Nanobody variants against GTP pyrophosphokinase

The target, GTP pyrophosphokinase from Gammaproteobacteria: MYLFESLNQLIQNYLPEDQIKRLRQAYLVARDAHEGQTRSSGEPYITHPVAVACILAEMKLDYETLMAALLHDVIEDTPATYQDMEQLFGKSVAELVEGCRNLISSSSAIRKRRRPKTFAK

The starting nanobody, numbered sequentially along its chain: QWQLVESGGGLVQAGGSLRLSCTASGFTGSIFKMGWYRQTAGNEREWVAMILSNGSTLYADSVKGRFTISRDNAKNTVYLQMNSLKPEDTAVYYCATTADDDVDGRSWGQGTPVTVSS

The two are predicted to dock like this:
Amino acid sequence: MYLFESLNQLIQNYLPEDQIKRLRQAYLVARDAHEGQTRSSGEPYITHPVAVACILAEMKLDYETLMAALLHDVIEDTPATYQDMEQLFGKSVAELVEGCRNLISSSSAIRKRRRPKTFAK
Amino acid sequence: QWQLVESGGGLVQAGGSLRLSCTASGFTGSIFKMGWYRQTAGNEREWVAMILSNGSTLYADSVKGRFTISRDNAKNTVYLQMNSLKPEDTAVYYCATTADDDVDGRSWGQGTPVTVSS
């Protein structure tokens, strides 16, 4: 099973098709931006933001929160900027991703762990 | 199934420039994303740049400001203008595309080698 299908199975019954398409596009951007990056366990890095998004989808959080989960490490772990996110996904998503980055950076939690804190909304 | 053909690689001195091209042929669908990747011997392939169907671009930090990706949608061709080349840019460069509806699929070219001598 490819990684996005895990998330797709959770969202296809509560999000409209156009939002699912945009989430798939965000996943493809994040996967490719993390190409060649691995977690310390040896897995592709993209498994982390997908796992976070799946947890949030089980809670039925909104589409923009799921987008931010998929993209949060693109800014932190790659050279992508706020402007890059705004151009790709619009201001609302860019603001959430930036807010998610600030929340993670300001917490005492070790960011190397796979369990990020719930995003503020 | 379509094919991707990269061209434009070669040998260049540090500080020089090259322009890579990649043309997608034989396809009948829409292309969401086109990108460039590179791989050195013994290492994982790494992302370099991407361009979406709406013209938005994203670059790896190591090439930002030196490389420019562009796209001709009418020809299904993506370009990578590489300026101020460094020996660290030496790699085989691959082009890849993702169709609008293909979740984990990428179609890859054969690669075009770039060597930057000091």
């Amino acid at each position: 099973m490819y990684l996005f299908e895990s998330l797709n199975q959770l969202i296809q019954n509560y999000l409209p098709e156009d939002q699912i398409k945009r989430l798939r596009q965000a996943y493809l951007v994040a996967r490719d931006a993390h190409e060649g990056q691995t977690r310390s366990s040896g897995e592709p890095y993209i498994t982390h933001p997908v796992a976070v998004a799946c947890i949030l989808a089980e809670m039925k959080l909104d589409y923009e929160t799921l987008m931010a989960a998929l993209l949060h490490d693109v800014i932190e772990d790659t050279p992508a900027t706020y402007q890059d996110m705004e151009q790709l996904f619009g201001k609302s998503v860019a603001e959430l991703v930036e807010g998610c980055r600030n929340l993670i950076s300001s917490s005492s939690a070790i960011r190397k762990r796979r369990r990020p804190k719930t995003f503020a909304k | 199934q379509w094919q991707l053909v990269e061209s434009g690689g070669g040998l260049v001195q540090a500080g020089g420039s090259l322009r890579l091209s990649c043309t997608a042929s034989g396809f009948t669908g829409s292309i969401f994303k086109m990108g460039w990747y590179r791989q050195t011997a013994g290492n994982e392939r790494e992302w370099v740049a991407m361009i979406l169907s709406n013209g938005s671009t994203l670059y790896a930090d190591s090439v930002k400001g030196r490389f420019t990706i562009s796209r001709d949608n009418a020809k299904n061709t993506v370009y990578l203008q590489m300026n101020s080349l460094k020996p660290e840019d030496t790699a085989v460069y691959y082009c890849a595309t993702t169709a609008d509806d293909d979740v984990d699929g990428r179609s890859w070219g054969q690669g075009t080698p770039v060597t930057v001598s000091s």

All structures and changes in binding here are computed predictions, with no measurement behind them.

Problem. What happens when the binder's Leu52 goes to Asp in CDR2 and Arg106 to Lys in CDR3?

Solution. Predicted affinity is far lower, so the start remains the working design. Leu52 rests against target Leu88, and Arg106 forms salt bridges with target Asp32 and Glu35. The variant cannot be placed reliably, and either mutation could be responsible.

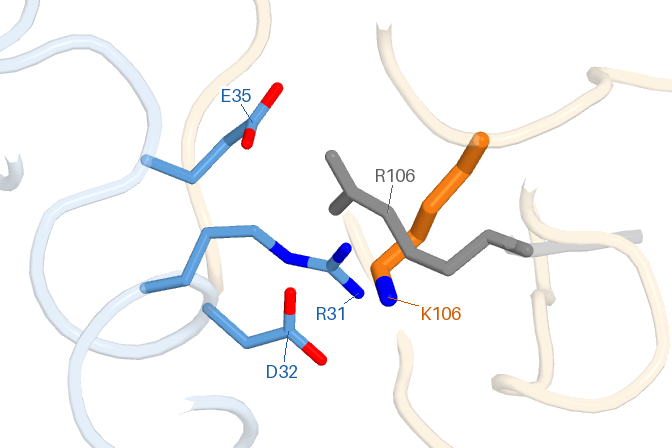
Arg106 to Lys laid onto the earlier pose, with the old side chain gray, the new one orange, and target Arg31, Asp32 and Glu35 blue. In every panel, a dashed line is a polar contact in that particular model; a bond that most other predictions lack is treated as absent in the text.

Problem. How does Phe32 to Glu in CDR1 fare?

Solution. It is a far better predicted binder and becomes the working design. Phe32 lies against target Gln25 and Leu28. Glu keeps the Leu28 contact, reaches Arg24 and hydrogen bonds to Gln25, perhaps suiting this partly polar helix better than a ring. Elsewhere, binder Thr98 gains a hydrogen bond to target Arg31, while some packing on target Leu88 is lost.

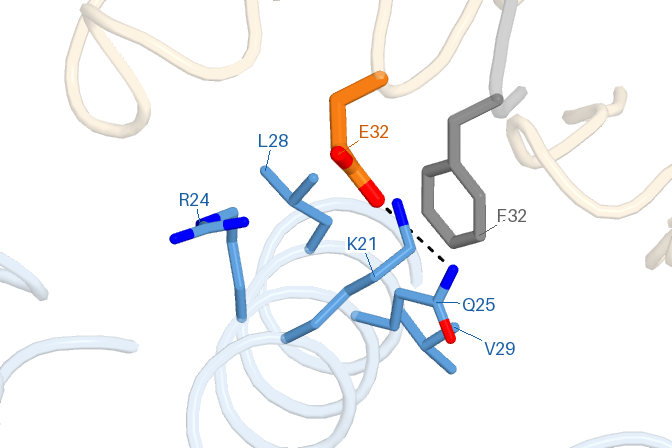
Phe32 to Glu beside target Arg24, Gln25 and Leu28.

Problem. What does Asp100 to Glu in CDR3 do?

Solution. It is predicted to be harmless but no help, and is not kept. Asp100 only grazes target Arg24. The longer Glu forms a salt bridge with it but also approaches target Glu17, so attraction and repulsion may cancel.

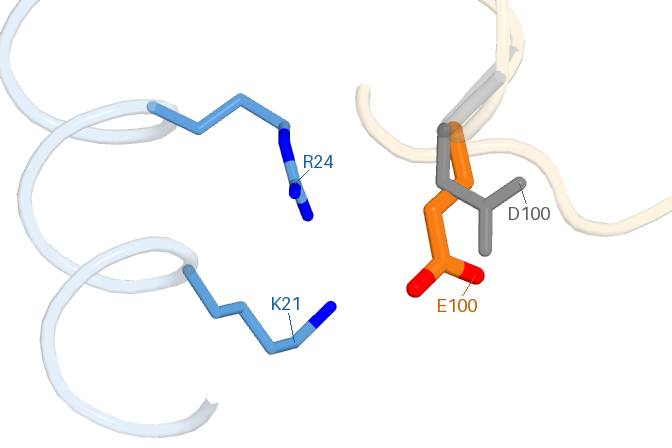
Asp100 to Glu near target Lys21 and Arg24.

Problem. What follows from Asp104 to Thr in CDR3?

Solution. The calculation strongly disfavors it. Asp104 hydrogen bonds to target Tyr27 and the backbone of Phe4 and Glu5. The variant has no dependable pose, but neutral, branched Thr probably cannot replace a carboxylate at the start of a helix.

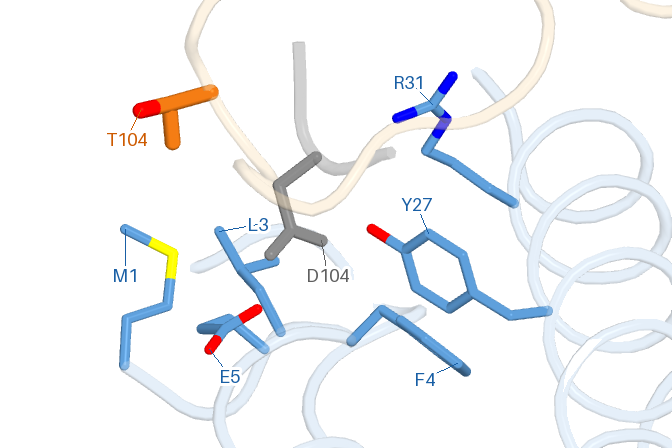
Asp104 to Thr on the earlier pose, with target Phe4, Glu5 and Tyr27.

Problem. How does Glu32 to Ser in CDR1 compare?

Solution. It is a much poorer predicted binder, with no trustworthy placement. Ser is probably too short to span target Arg24, Gln25 and Leu28 as Glu does, which suggests that removing the original ring is not enough.

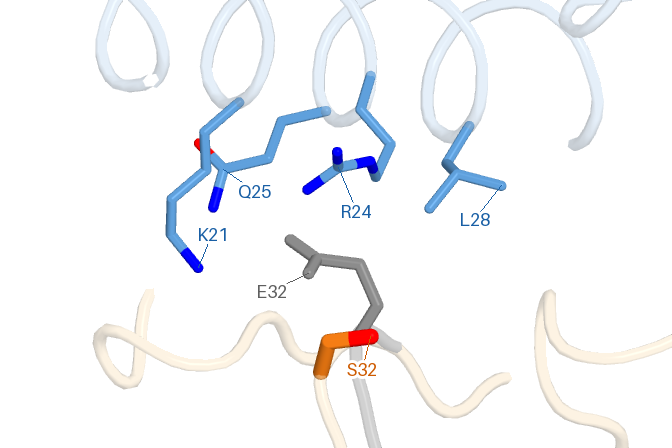
Glu32 to Ser on the earlier pose, with target Arg24, Gln25 and Leu28.

Problem. What if the binder's Asp104 goes to Lys?

Solution. Predicted affinity is far lower, and the pose is uncertain. Lys reverses the charge and cannot accept hydrogen bonds from the target's backbone or Tyr27. Together with the Thr result, this suggests a need for a short acidic side chain.

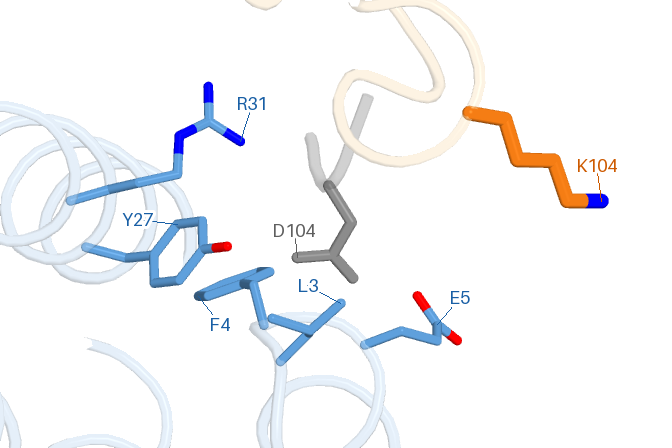
Asp104 to Lys on the earlier pose, with target Phe4, Glu5 and Tyr27.

Problem. What is the effect of Gly105 to Ala in CDR3?

Solution. It is predicted to be very harmful and leaves no reliable complex. Gly105 only brushes target Arg31, so contacts do not explain this. The loop may need a backbone shape that glycine adopts most easily.

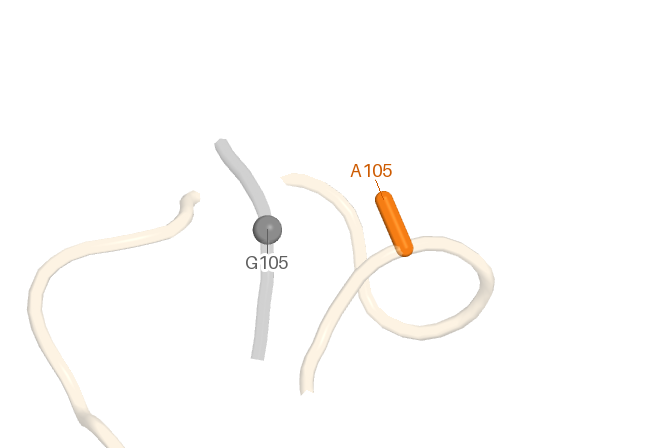
Gly105 to Ala on the earlier pose, with no target residue near enough to draw.

Problem. How do Ser56 to Asp in CDR2 and Asp100 to Leu in CDR3 fare together?

Solution. The pair is strongly disfavored by the calculation and cannot be positioned with confidence. Ser56 hardly meets target Leu88, and Asp100 hardly meets target Arg24. Adding a charge beside leucine or removing one beside arginine could each be costly.

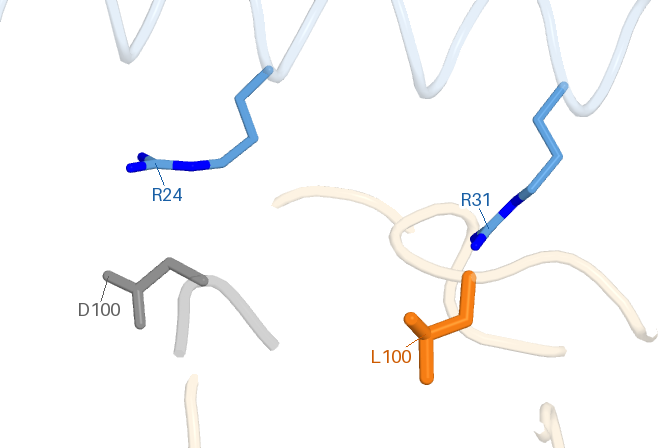
Asp100 to Leu on the earlier pose, with target Arg24 and Arg31.

Problem. What comes of Lys33 to Tyr in CDR1 with Thr98 to Met in CDR3?

Solution. The variant is a far poorer predicted binder. Both original residues touch target Leu28, with Lys33 pairing with target Asp32 and Thr98 hydrogen bonding to target Arg31. Two bulkier side chains may crowd this patch, though no dependable pose shows it.

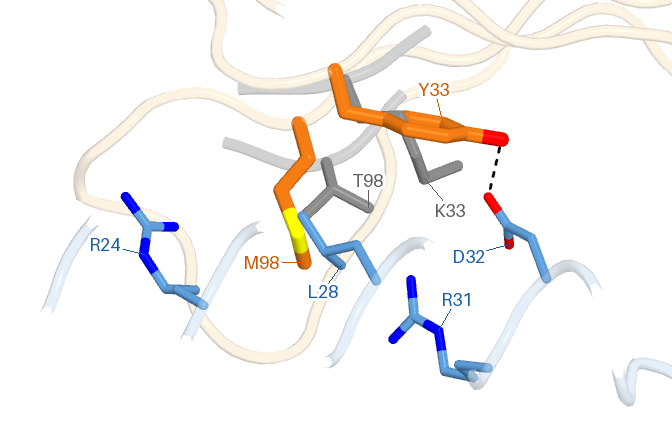
Lys33 to Tyr and Thr98 to Met, with target Leu28, Arg31 and Asp32.

Problem. What if the binder's Lys33 goes to His?

Solution. Predicted affinity is higher, and His33 joins the working design. Lys forms a salt bridge with target Asp32 but sits near the positive Arg31. His hydrogen bonds to Asp32 and keeps the Leu28 contact, and being mostly neutral it probably eases the repulsion. Binder Trp47 also gains a hydrogen bond to target Asp32.

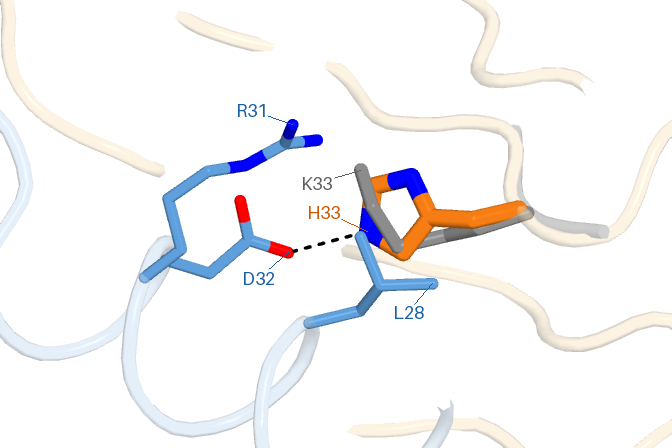
Lys33 to His beside target Leu28, Arg31 and Asp32.

Problem. What does Met50 to Phe in CDR2 do?

Solution. It is predicted to be harmful. Met50 sits against target Val29, and Phe adds contacts with target Asp32 and Leu88. However, binder Trp47 loses its hydrogen bond to Asp32, so the rigid ring may disturb its neighbors.

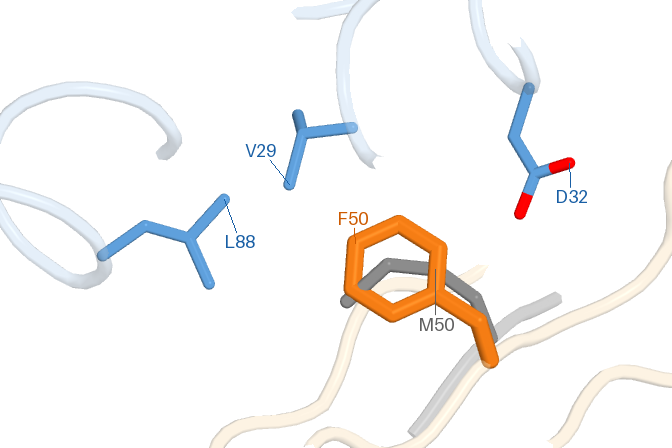
Met50 to Phe beside target Val29, Asp32 and Leu88.

Problem. How does Ser53 to Asp in CDR2 compare?

Solution. Predicted affinity is about the same, and the working design stands. Ser53 skims target Lys21 and Gln25, whereas Asp forms a salt bridge with Lys21. Meanwhile binder Glu32, which pairs with Lys21 in the working design, switches to target Arg24 and leaves Gln25 and Leu28. The gains and losses seem to balance.

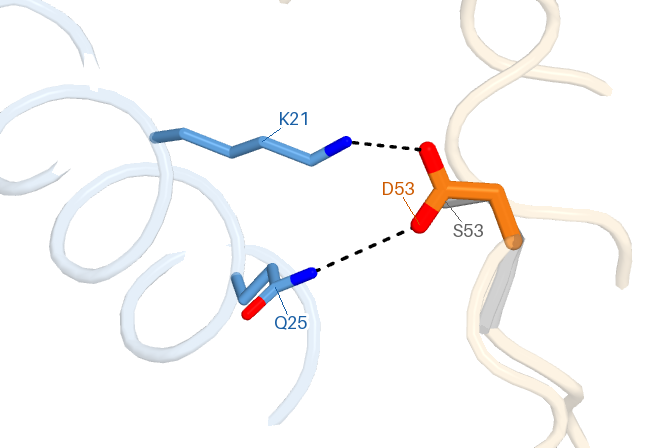
Ser53 to Asp near target Lys21 and Gln25.

Problem. What follows from Arg106 to Ile in CDR3?

Solution. The calculation disfavors it heavily. Ile still touches target Arg31 and removes a like charge beside it, but gives up the salt bridge to target Glu35. Binder Glu32 and Trp47 lose polar contacts too. These losses apparently outweigh any relief from repulsion.

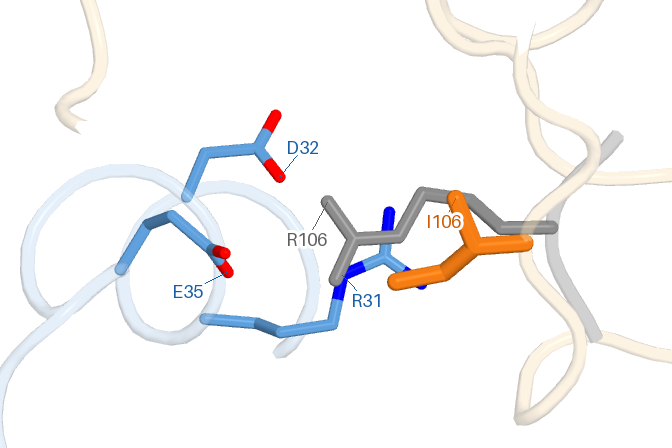
Arg106 to Ile beside target Arg31, Asp32 and Glu35.

Problem. What comes of Glu32 to Leu in CDR1 with Ser56 to Gly in CDR2?

Solution. The variant is a better predicted binder, and both mutations enter the working design. Leu32 gives up Glu's polar contacts with target Lys21 and Gln25 and lies against Arg24 and Leu28. Gly56, like Ser, scarcely reaches the target, while binder Leu52 gains contact with target Val29. Medium length may matter more than charge at position 32, but neither mutation is tested alone.

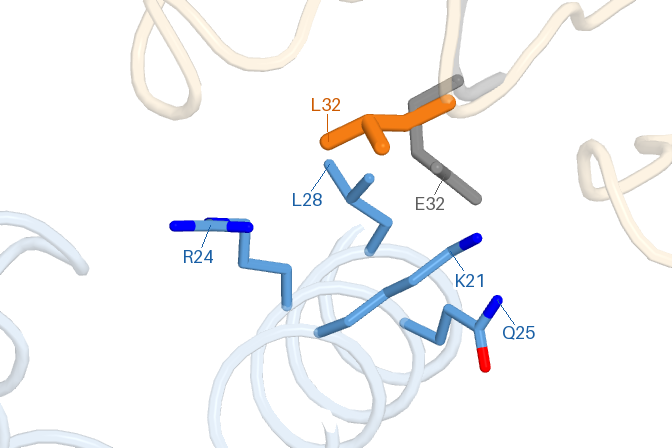
Glu32 to Leu among target Lys21, Arg24, Gln25 and Leu28.

Problem. How do Leu32 to Phe in CDR1 and Val103 to Pro in CDR3 fare together?

Solution. Predicted affinity is lower. Phe adds contacts with target Lys21 and Gln25, while Pro keeps Val's contacts with target Phe4 and Arg24 but loses Tyr27. The cost could lie in that loss, a stiffer loop or the ring's bulk.

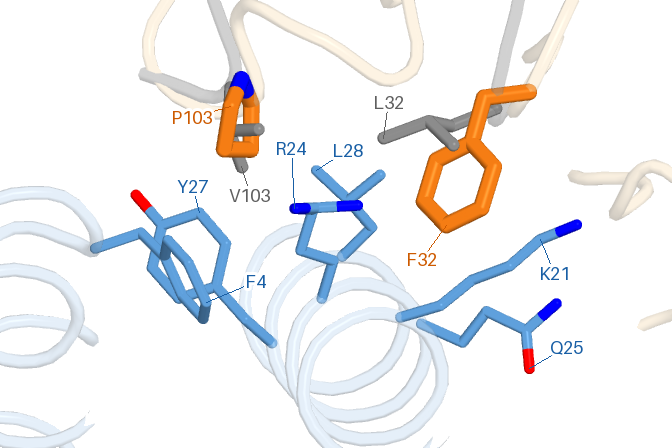
Leu32 to Phe and Val103 to Pro, with target Phe4, Arg24, Tyr27 and Leu28.

Problem. What is the effect of Leu52 to Phe in CDR2?

Solution. It is predicted to be very harmful. Phe retains Leu's contacts with target Gln25 and Val29 and adds Leu88, while binder Trp47 loses contact with target Glu35. These shifts hardly explain so large a drop, though the ring may fit poorly.

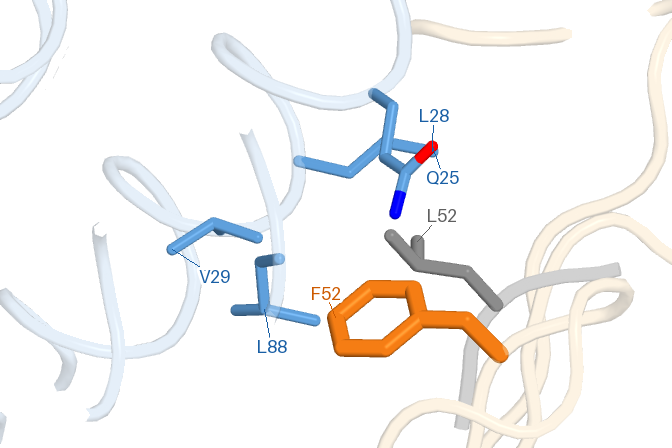
Leu52 to Phe beside target Gln25, Val29 and Leu88.

Problem. What happens with Leu58 to His in CDR2 and Gly105 to Pro in CDR3?

Solution. This is a much poorer predicted binder, without a reliable pose. Leu58 rests on target Asp84, and Gly105 lies just within reach of target Arg31. The Ala result makes Pro105 a suspect, but His58 may contribute.

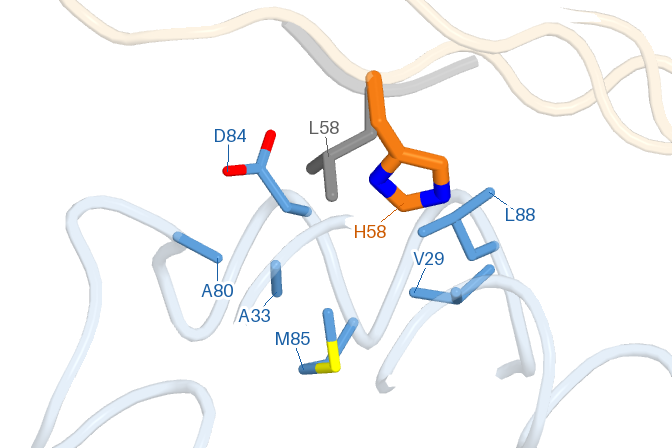
Leu58 to His on the earlier pose, with target Ala80, Asp84 and Leu88.

The best design overall carries Phe32 to Leu, Lys33 to His and Ser56 to Gly. Its interface is modelled with confidence, and its predicted affinity is far higher than the start's.

Its sequence: QWQLVESGGGLVQAGGSLRLSCTASGFTGSILHMGWYRQTAGNEREWVAMILSNGGTLYADSVKGRFTISRDNAKNTVYLQMNSLKPEDTAVYYCATTADDDVDGRSWGQGTPVTVSS

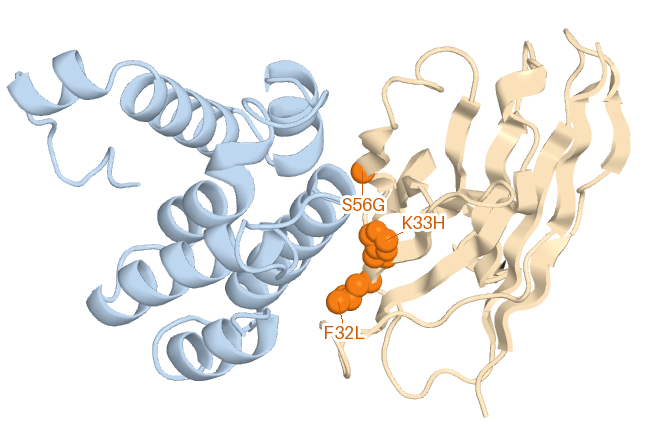
The final complex, with the target pale blue, the binder pale orange and the side chains that differ from the start as orange spheres.

The predictions favor a binder that covers the target helix from Arg24 to Asp32 with side chains of moderate size. At binder position 32, Glu does well, as does Leu alongside Gly56, while Phe and Ser do poorly. Met50 and Leu52 suit target Val29 better than Phe at either position. Target Asp32 takes hydrogen bonds from binder His33 and the framework's Tyr37 and Trp47, although those last two are never varied.

In CDR3, the calculation favors acidic Asp104 against the target's backbone and Tyr27, Gly at 105, and Arg106 reaching target Glu35. It argues against replacing these three, adding aromatic bulk at 50 or 52, or expecting an extra salt bridge from position 53 or 100 to raise predicted affinity.